Tuning an antibody Fv against a bacterial magnesium transporter

The surface this antibody covers on its target, a bacterial magnesium transporter sequence that may be a single domain, is mostly helical. One long helix displays aspartates and glutamates among hydrophobic side chains, and the end of a second helix and its adjoining loop complete the patch. All structures and binding effects described here are computed, not measured.

Target sequence: MINFKQKELCNELFNQLHLKYPELKLTNITQSPENPEDIWVHINYPEDEDLQIEIGEFSSDLATDILLNYGYSIMVLPE

Starting Fv: VH: QVQLVQSGAEVKKPGASVKVSCKASGYIFIAYSMHWVRQAPGQGLEWMGYINPNNGYTKYNEKFRGKATMTSDTSASTAYMELSSLRSDDTAVYYCARKYRGDLAFGYWGQGTTVTVSS VL: DIVMTQSPSTLSASVGDRVTITCKASQDIWIFLAWYQQKPGKAPKLLISDATTLQSGVPSRFSGSGSGTEFTLTISSLQPDDFATYFCQQSRKIPKTFGQGTKLEIK

A model of the two together, with the target as the first chain:
Amino acid sequence: MINFKQKELCNELFNQLHLKYPELKLTNITQSPENPEDIWVHINYPEDEDLQIEIGEFSSDLATDILLNYGYSIMVLPE
Amino acid sequence: QVQLVQSGAEVKKPGASVKVSCKASGYIFIAYSMHWVRQAPGQGLEWMGYINPNNGYTKYNEKFRGKATMTSDTSASTAYMELSSLRSDDTAVYYCARKYRGDLAFGYWGQGTTVTVSS
Amino acid sequence: DIVMTQSPSTLSASVGDRVTITCKASQDIWIFLAWYQQKPGKAPKLLISDATTLQSGVPSRFSGSGSGTEFTLTISSLQPDDFATYFCQQSRKIPKTFGQGTKLEIK
């Protein structure tokens, strides 16, 4: 089960991404089937590969900051 | 911490080629694209393009397409930029740069490699 | 390509002065604007990203403002270490482009 803080952090991560890339949409937030403590944030990515790389790098930085500051594992997955 | 160390200065004749290296340390090399920026003497900065070392994808500023070739060696944590068919107006300082965490701006820069092309 | 135009090209000022450097983009870049400081023989140093975000270790006398197409770098009280060349750079679109630079000289 995803706790309140995890949901808050996932939404904040998406809000930061959306501020820079308004075309992004959050499609789902799920738990990893193999490890319920690992949270997956599902986001549509544009087809442009330069943008995909840029967004991927930025989202990874945000997720790493959450891991370092709170100990929660969040992974952004393109859809 | 994050360090980008570039190869030393090069003096070349017109028509030759040069390969500049940028050795990265202090981070996971494949996690970030490596960008290249040039600065001609007394001039401003020009973005040349990048390589994504995770999958080898490259994007070039059209001005440098056919002039520059960007590669990387993930086992050595090193990015390369080769300049071909050198001309005197290729004389410049060439920097590697990586984006800062949580940002799109270049927070990390190599010390620069001076390439001088003279006859 | 997005053209970045800085003004002035050269600025003469004294220690203690307040200085302002302007950067204009030929297209809307929202907040995707960085400011760099460069001293002779050295790589550029990132001062400000996202138009207004001061980087760690950069003195608070530096500030950035603006969005869209017009941006300003301000140094509130000029120090001897601040005499350098300053560049703006947009990262909204490829190719990424820099302003032509502003050389800040001692008066």

Antibody positions are labelled VH (heavy chain) or VL (light chain) and numbered sequentially along each chain. Each mutant is made from, and compared with, the working design, meaning the best sequence so far.

VH Arg101Ile, in CDR-H3, makes predicted binding much weaker. The arginine rests against target Asp61 and forms a salt bridge with Asp65. Isoleucine has no charge to offer these carboxylates, a likely reason for the drop, although the mutant cannot be placed reliably on the target.

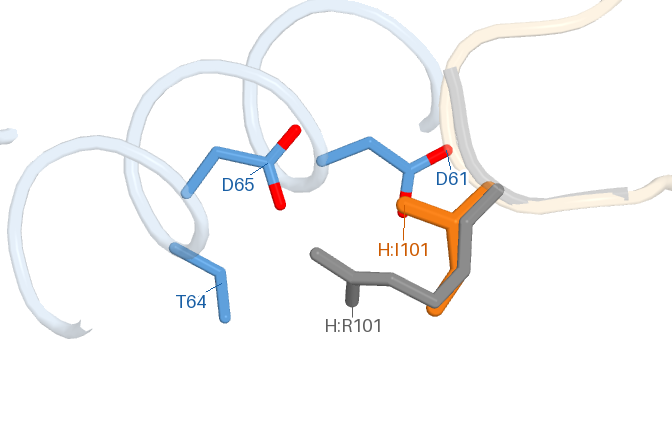
VH Arg101Ile is overlaid on the earlier pose, with the old side chain gray, the new one orange, and target Asp61, Thr64 and Asp65 blue. Each close-up shows one of several predicted models, with close polar atoms joined by dashes; some don't hold up in repeat predictions, and the text doesn't count them.

With VH Arg101Asn, computed binding also goes down sharply, and the binding position is again uncertain. Asparagine can form hydrogen bonds but is short and neutral, so polarity alone seems a poor replacement for the salt bridge to target Asp65.

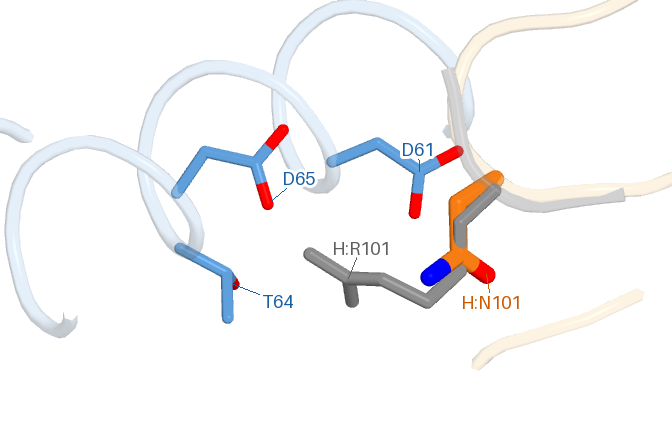
VH Arg101Asn is overlaid on the earlier pose beside target Asp61, Thr64 and Asp65.

In CDR-H1, VH Tyr32Phe is expected to reduce affinity greatly. The tyrosine lies against target Asp61 and hydrogen bonds to it. No dependable complex emerges for the mutant, but since phenylalanine lacks only the hydroxyl, that bond probably matters in the starting arrangement.

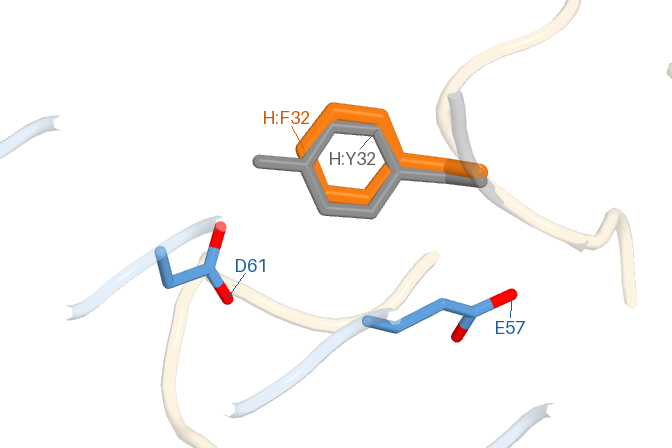
VH Tyr32Phe is overlaid on the earlier pose near target Glu57 and Asp61.

The VH Tyr32Leu mutant is far less likely to bind, by the model, and its placement is also unresolved. Like phenylalanine, leucine cannot donate a hydrogen bond, suggesting that a purely hydrophobic side chain suits target Asp61 poorly.

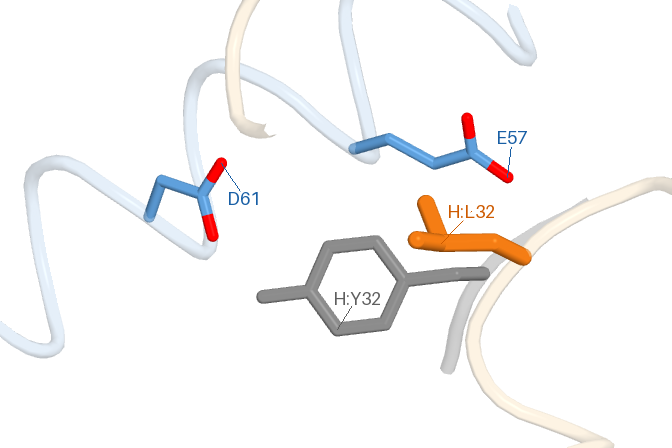
VH Tyr32Leu is shown with target Glu57 and Asp61.

VL Phe32Asn, in CDR-L1, makes predicted binding stronger. Where the ring leans on target Lys20, the smaller amide hydrogen bonds to that residue's backbone, and the Fv shifts. VH Ile28 now meets target Leu68, VH His35 hydrogen bonds to target Glu57, and VH Tyr50 settles against the same glutamate. Hydrogen bonds from VH Tyr32, the VH Ser33 backbone and VH Tyr50 to target Asp61, Glu57 and Asp50, respectively, are lost. The gain may owe as much to this repositioning as to the new bond. VL Asn32 joins the working design.

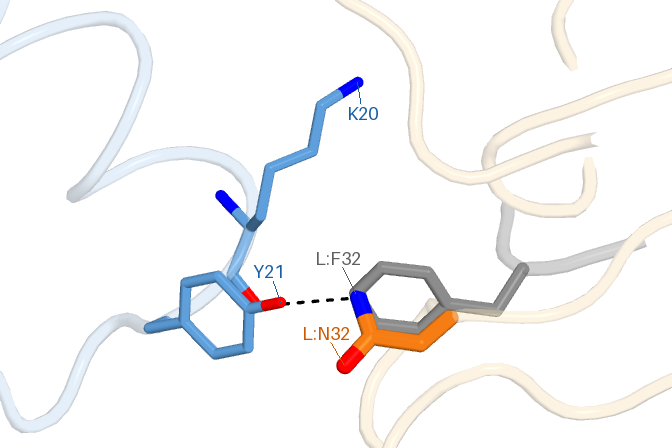
VL Phe32Asn is shown with target Lys20 and Tyr21.

Computed binding falls steeply with VH Tyr100Asn in CDR-H3. The tyrosine has no consistent target contact, and the asparagine only grazes target Asp61. Yet the Fv moves, giving up its new contacts with target Leu68 and Glu57 while VH Tyr50 and Tyr57 hydrogen bond to target Asp50. Direct contacts at this position do not explain the loss; the ring may support the loop's shape.

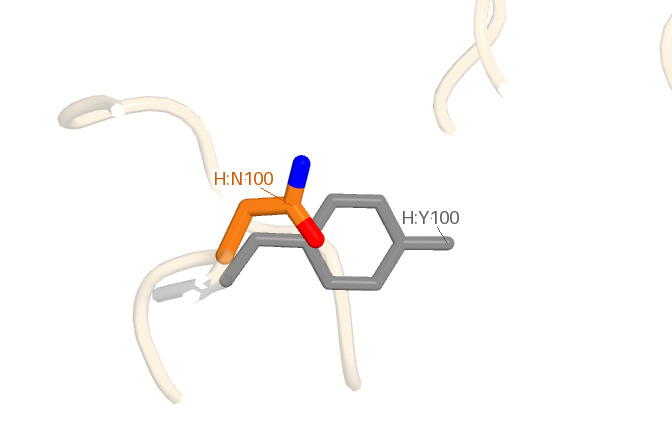
VH Tyr100Asn is shown with the old binder overlaid on the new pose and no target residue close enough to draw.

VH Arg101Lys is expected to enhance affinity. Both side chains lie against target Asp65 and form a salt bridge with it, consistent with a preference for positive charge here. The contacts do not reveal why lysine does better. It is carried forward.

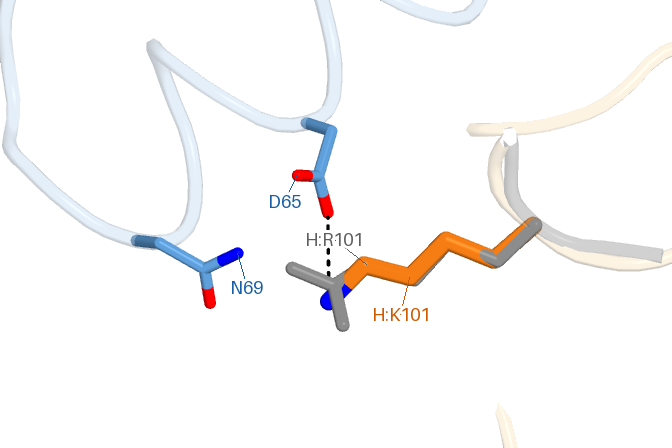
VH Arg101Lys is shown with target Asp65 and Asn69.

Next door, VH Gly102Asn leaves predicted binding essentially unchanged. Glycine brushes target Lys20, Phe58 and Leu62. Asparagine adds only a faint touch on target Gln16, while VL Asp50 closes against target Lys20. There seems to be room for a side chain but little reward, and the working design keeps glycine.

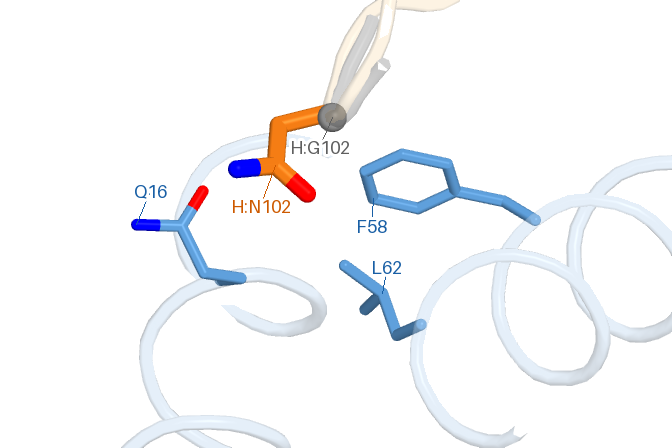
VH Gly102Asn is shown among target Gln16, Phe58 and Leu62.

In CDR-L3, VL Ile94Thr makes predicted binding much weaker. Isoleucine nestles against target Asp50, Ile53 and Glu54, with a main-chain hydrogen bond to the Asp50 backbone. Threonine keeps only the packing with Asp50, so it probably offers too little hydrophobic bulk. Elsewhere, VL Lys96 loses its packing with target Glu54, and VH Ser33 replaces VH His35 in bonding to target Glu57.

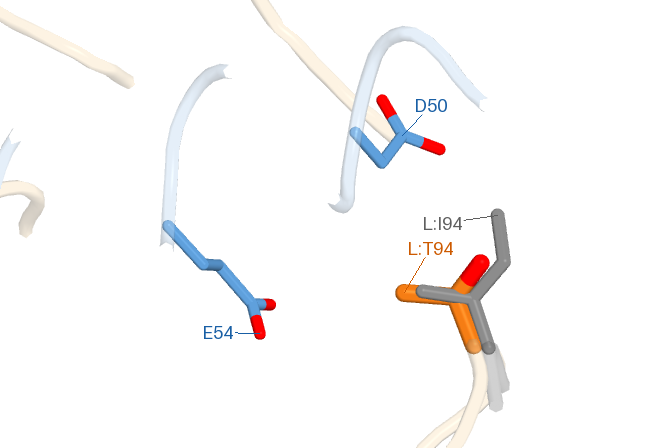
VL Ile94Thr is shown with target Asp50 and Glu54, the old binder overlaid on the new pose.

VL Ile94Asn is likewise expected to reduce affinity greatly. Asparagine touches and hydrogen bonds to target Glu54 but lets go of Asp50 and Ile53, and VH Lys99 loses its salt bridge to target Glu57. A new polar bond apparently cannot repay the lost packing and backbone bond.

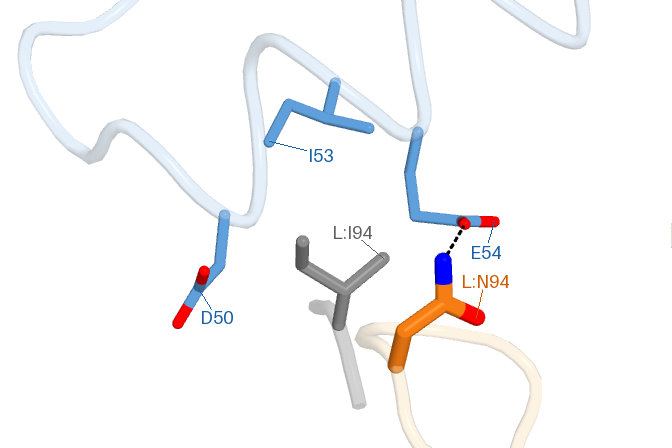
VL Ile94Asn is shown with target Asp50, Ile53 and Glu54.

Further along that loop, VL Lys96Ala sends computed binding far down. The lysine lies along target Glu54 and pairs with its charge, whereas alanine has neither the reach nor the charge. That is the likely cause, though the mutant gives no trustworthy complex to inspect.

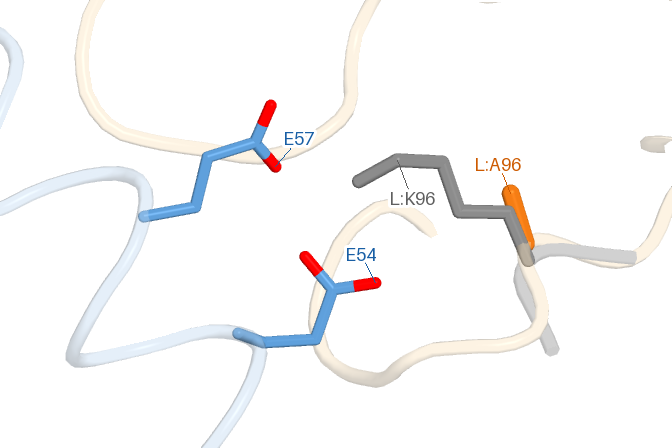
VL Lys96Ala is overlaid on the earlier pose near target Glu54 and Glu57.

By the model, the VH Lys101His mutant is far less likely to bind. Histidine still touches target Asp65, but the salt bridge disappears, and a new bond from the VH Gly102 backbone to target Lys20 does not compensate. Histidine is mostly uncharged at neutral pH, so it probably shares the shortcoming of isoleucine and asparagine here.

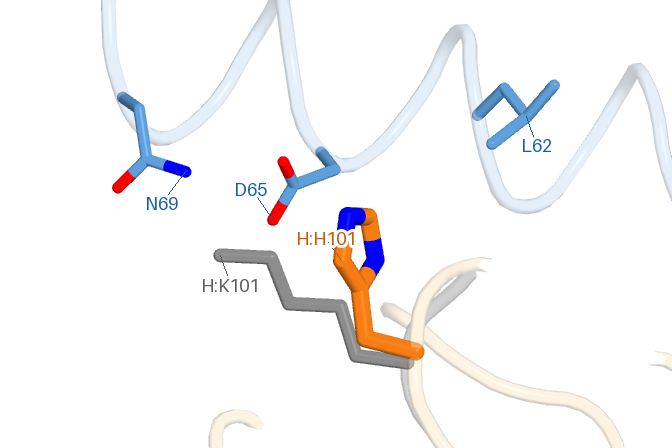
VH Lys101His is shown with target Leu62, Asp65 and Asn69.

Predicted binding is much weaker with VL Ile94Leu. Leucine retains contact with target Ile53 and Glu54 but loses both the packing and the backbone bond at Asp50, and neighbouring VL Lys93 no longer rests on target Asp48. Leucine matches isoleucine in size and differs in branching, so shape appears to matter as well as hydrophobicity.

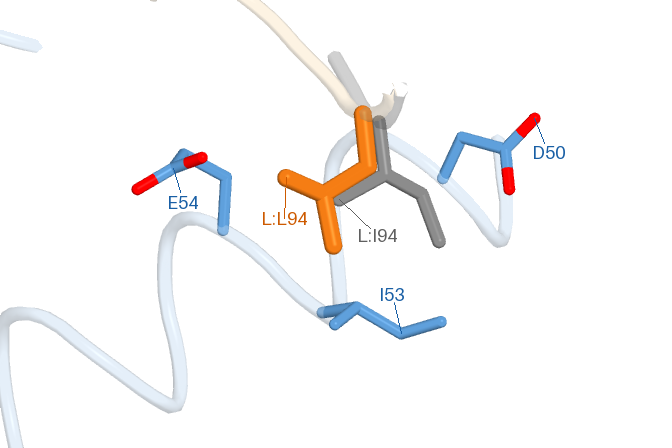
VL Ile94Leu is shown with target Asp50, Ile53 and Glu54.

VL Lys96His lowers computed binding. Histidine stays against target Glu54, with a hydrogen bond replacing the salt bridge, and VH Lys99 switches its own bridge from target Glu57 to Glu54. This partial replacement may be why histidine costs less than alanine.

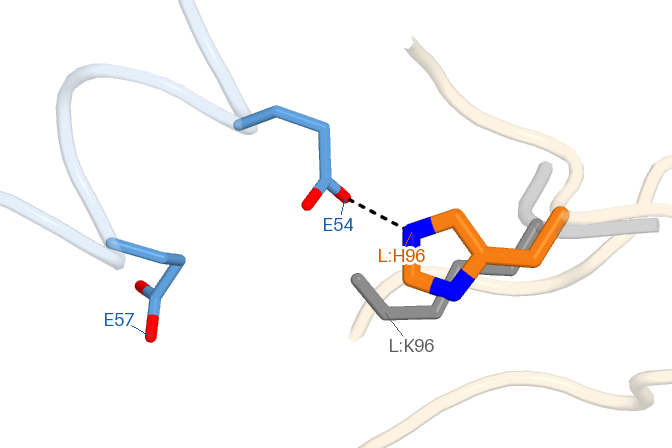
VL Lys96His is shown with target Glu54 and Glu57.

Back in CDR-L1, VL Asn32Glu is expected to reduce affinity sharply. The hydrogen bond to the target Lys20 backbone gives way to a glancing contact, and VH Leu104 loses its packing with target Tyr21. A carboxylate cannot donate a hydrogen bond as the amide can, and extra negative charge may be unwelcome on this acidic target.

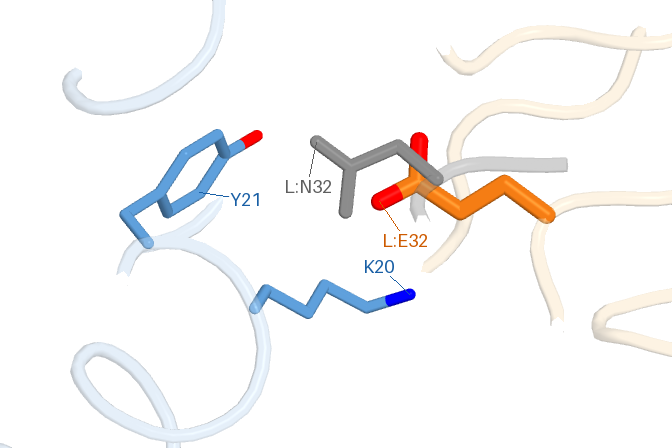
VL Asn32Glu is shown with target Lys20 and Tyr21.

With VH Tyr32Arg, computed binding goes up. In the working design the tyrosine only skims target Asp61, whereas arginine lies against it and forms salt bridges with both Asp61 and Asp65. VH Lys99 also gains a bridge to target Asp61, while VH Lys101 loses its bridge to target Asp65. A long, positive side chain seems to supply what phenylalanine and leucine cannot, and the substitution is kept.

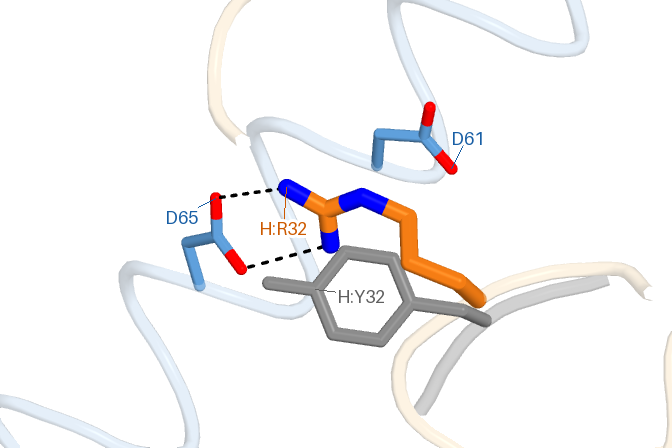
VH Tyr32Arg is shown with target Asp61 and Asp65.

VL Arg92Val, in CDR-L3, leaves computed binding about level. Both residues touch target Leu51, but valine trades the salt bridge to target Glu23 for packing and a backbone hydrogen bond with Tyr21. VL Trp30 also exchanges its contacts with target Leu19 and Lys20 for packing with Tyr21. Gains and losses appear to cancel, and arginine stays.

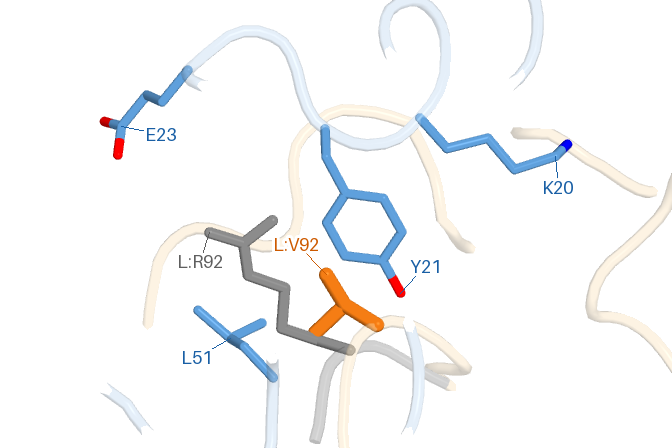
VL Arg92Val is shown with target Lys20, Tyr21, Glu23 and Leu51.

The best design overall combines VL Phe32Asn, VH Arg101Lys and VH Tyr32Arg. Its predicted binding is much stronger than that of the starting Fv, and its interface is modelled with confidence.

Final Fv: VH: QVQLVQSGAEVKKPGASVKVSCKASGYIFIARSMHWVRQAPGQGLEWMGYINPNNGYTKYNEKFRGKATMTSDTSASTAYMELSSLRSDDTAVYYCARKYKGDLAFGYWGQGTTVTVSS VL: DIVMTQSPSTLSASVGDRVTITCKASQDIWINLAWYQQKPGKAPKLLISDATTLQSGVPSRFSGSGSGTEFTLTISSLQPDDFATYFCQQSRKIPKTFGQGTKLEIK

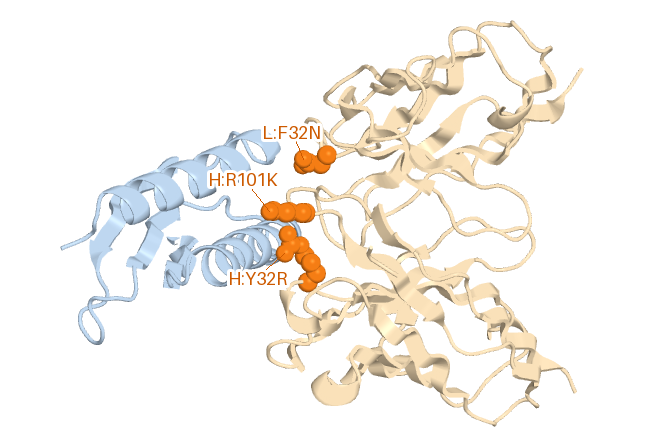
The whole final complex shows the target in pale blue and the binder in pale orange, with side chains that differ from the start as orange spheres.

The predictions favor a binder that lines the target's acidic helix with long, positive side chains. VH Arg32 pairs with target Asp61 and Asp65, VH Lys99 with target Glu57 and Asp61, and VL Lys96 with target Glu54. Lysine is also the preferred residue tried at VH 101, although those comparisons precede VH Arg32 taking over its salt bridge.

Around these charges, the predictions favor a close fit. VL 94 calls for isoleucine against target Asp50, Ile53 and Glu54. VL 32 does best with a small neutral amide at the backbone of target Lys20, a residue also held by VL Trp30, VL Asp50 and VH Leu104. VH Tyr100 is worth keeping despite its lack of steady contact, while VH 102 and VL 92 each tolerate the substitution tried. The changes to avoid are removing the charge at VH 101 or VL 96, placing a purely hydrophobic residue at VH 32, putting an acid at VL 32, and reshaping VL Ile94, even to leucine.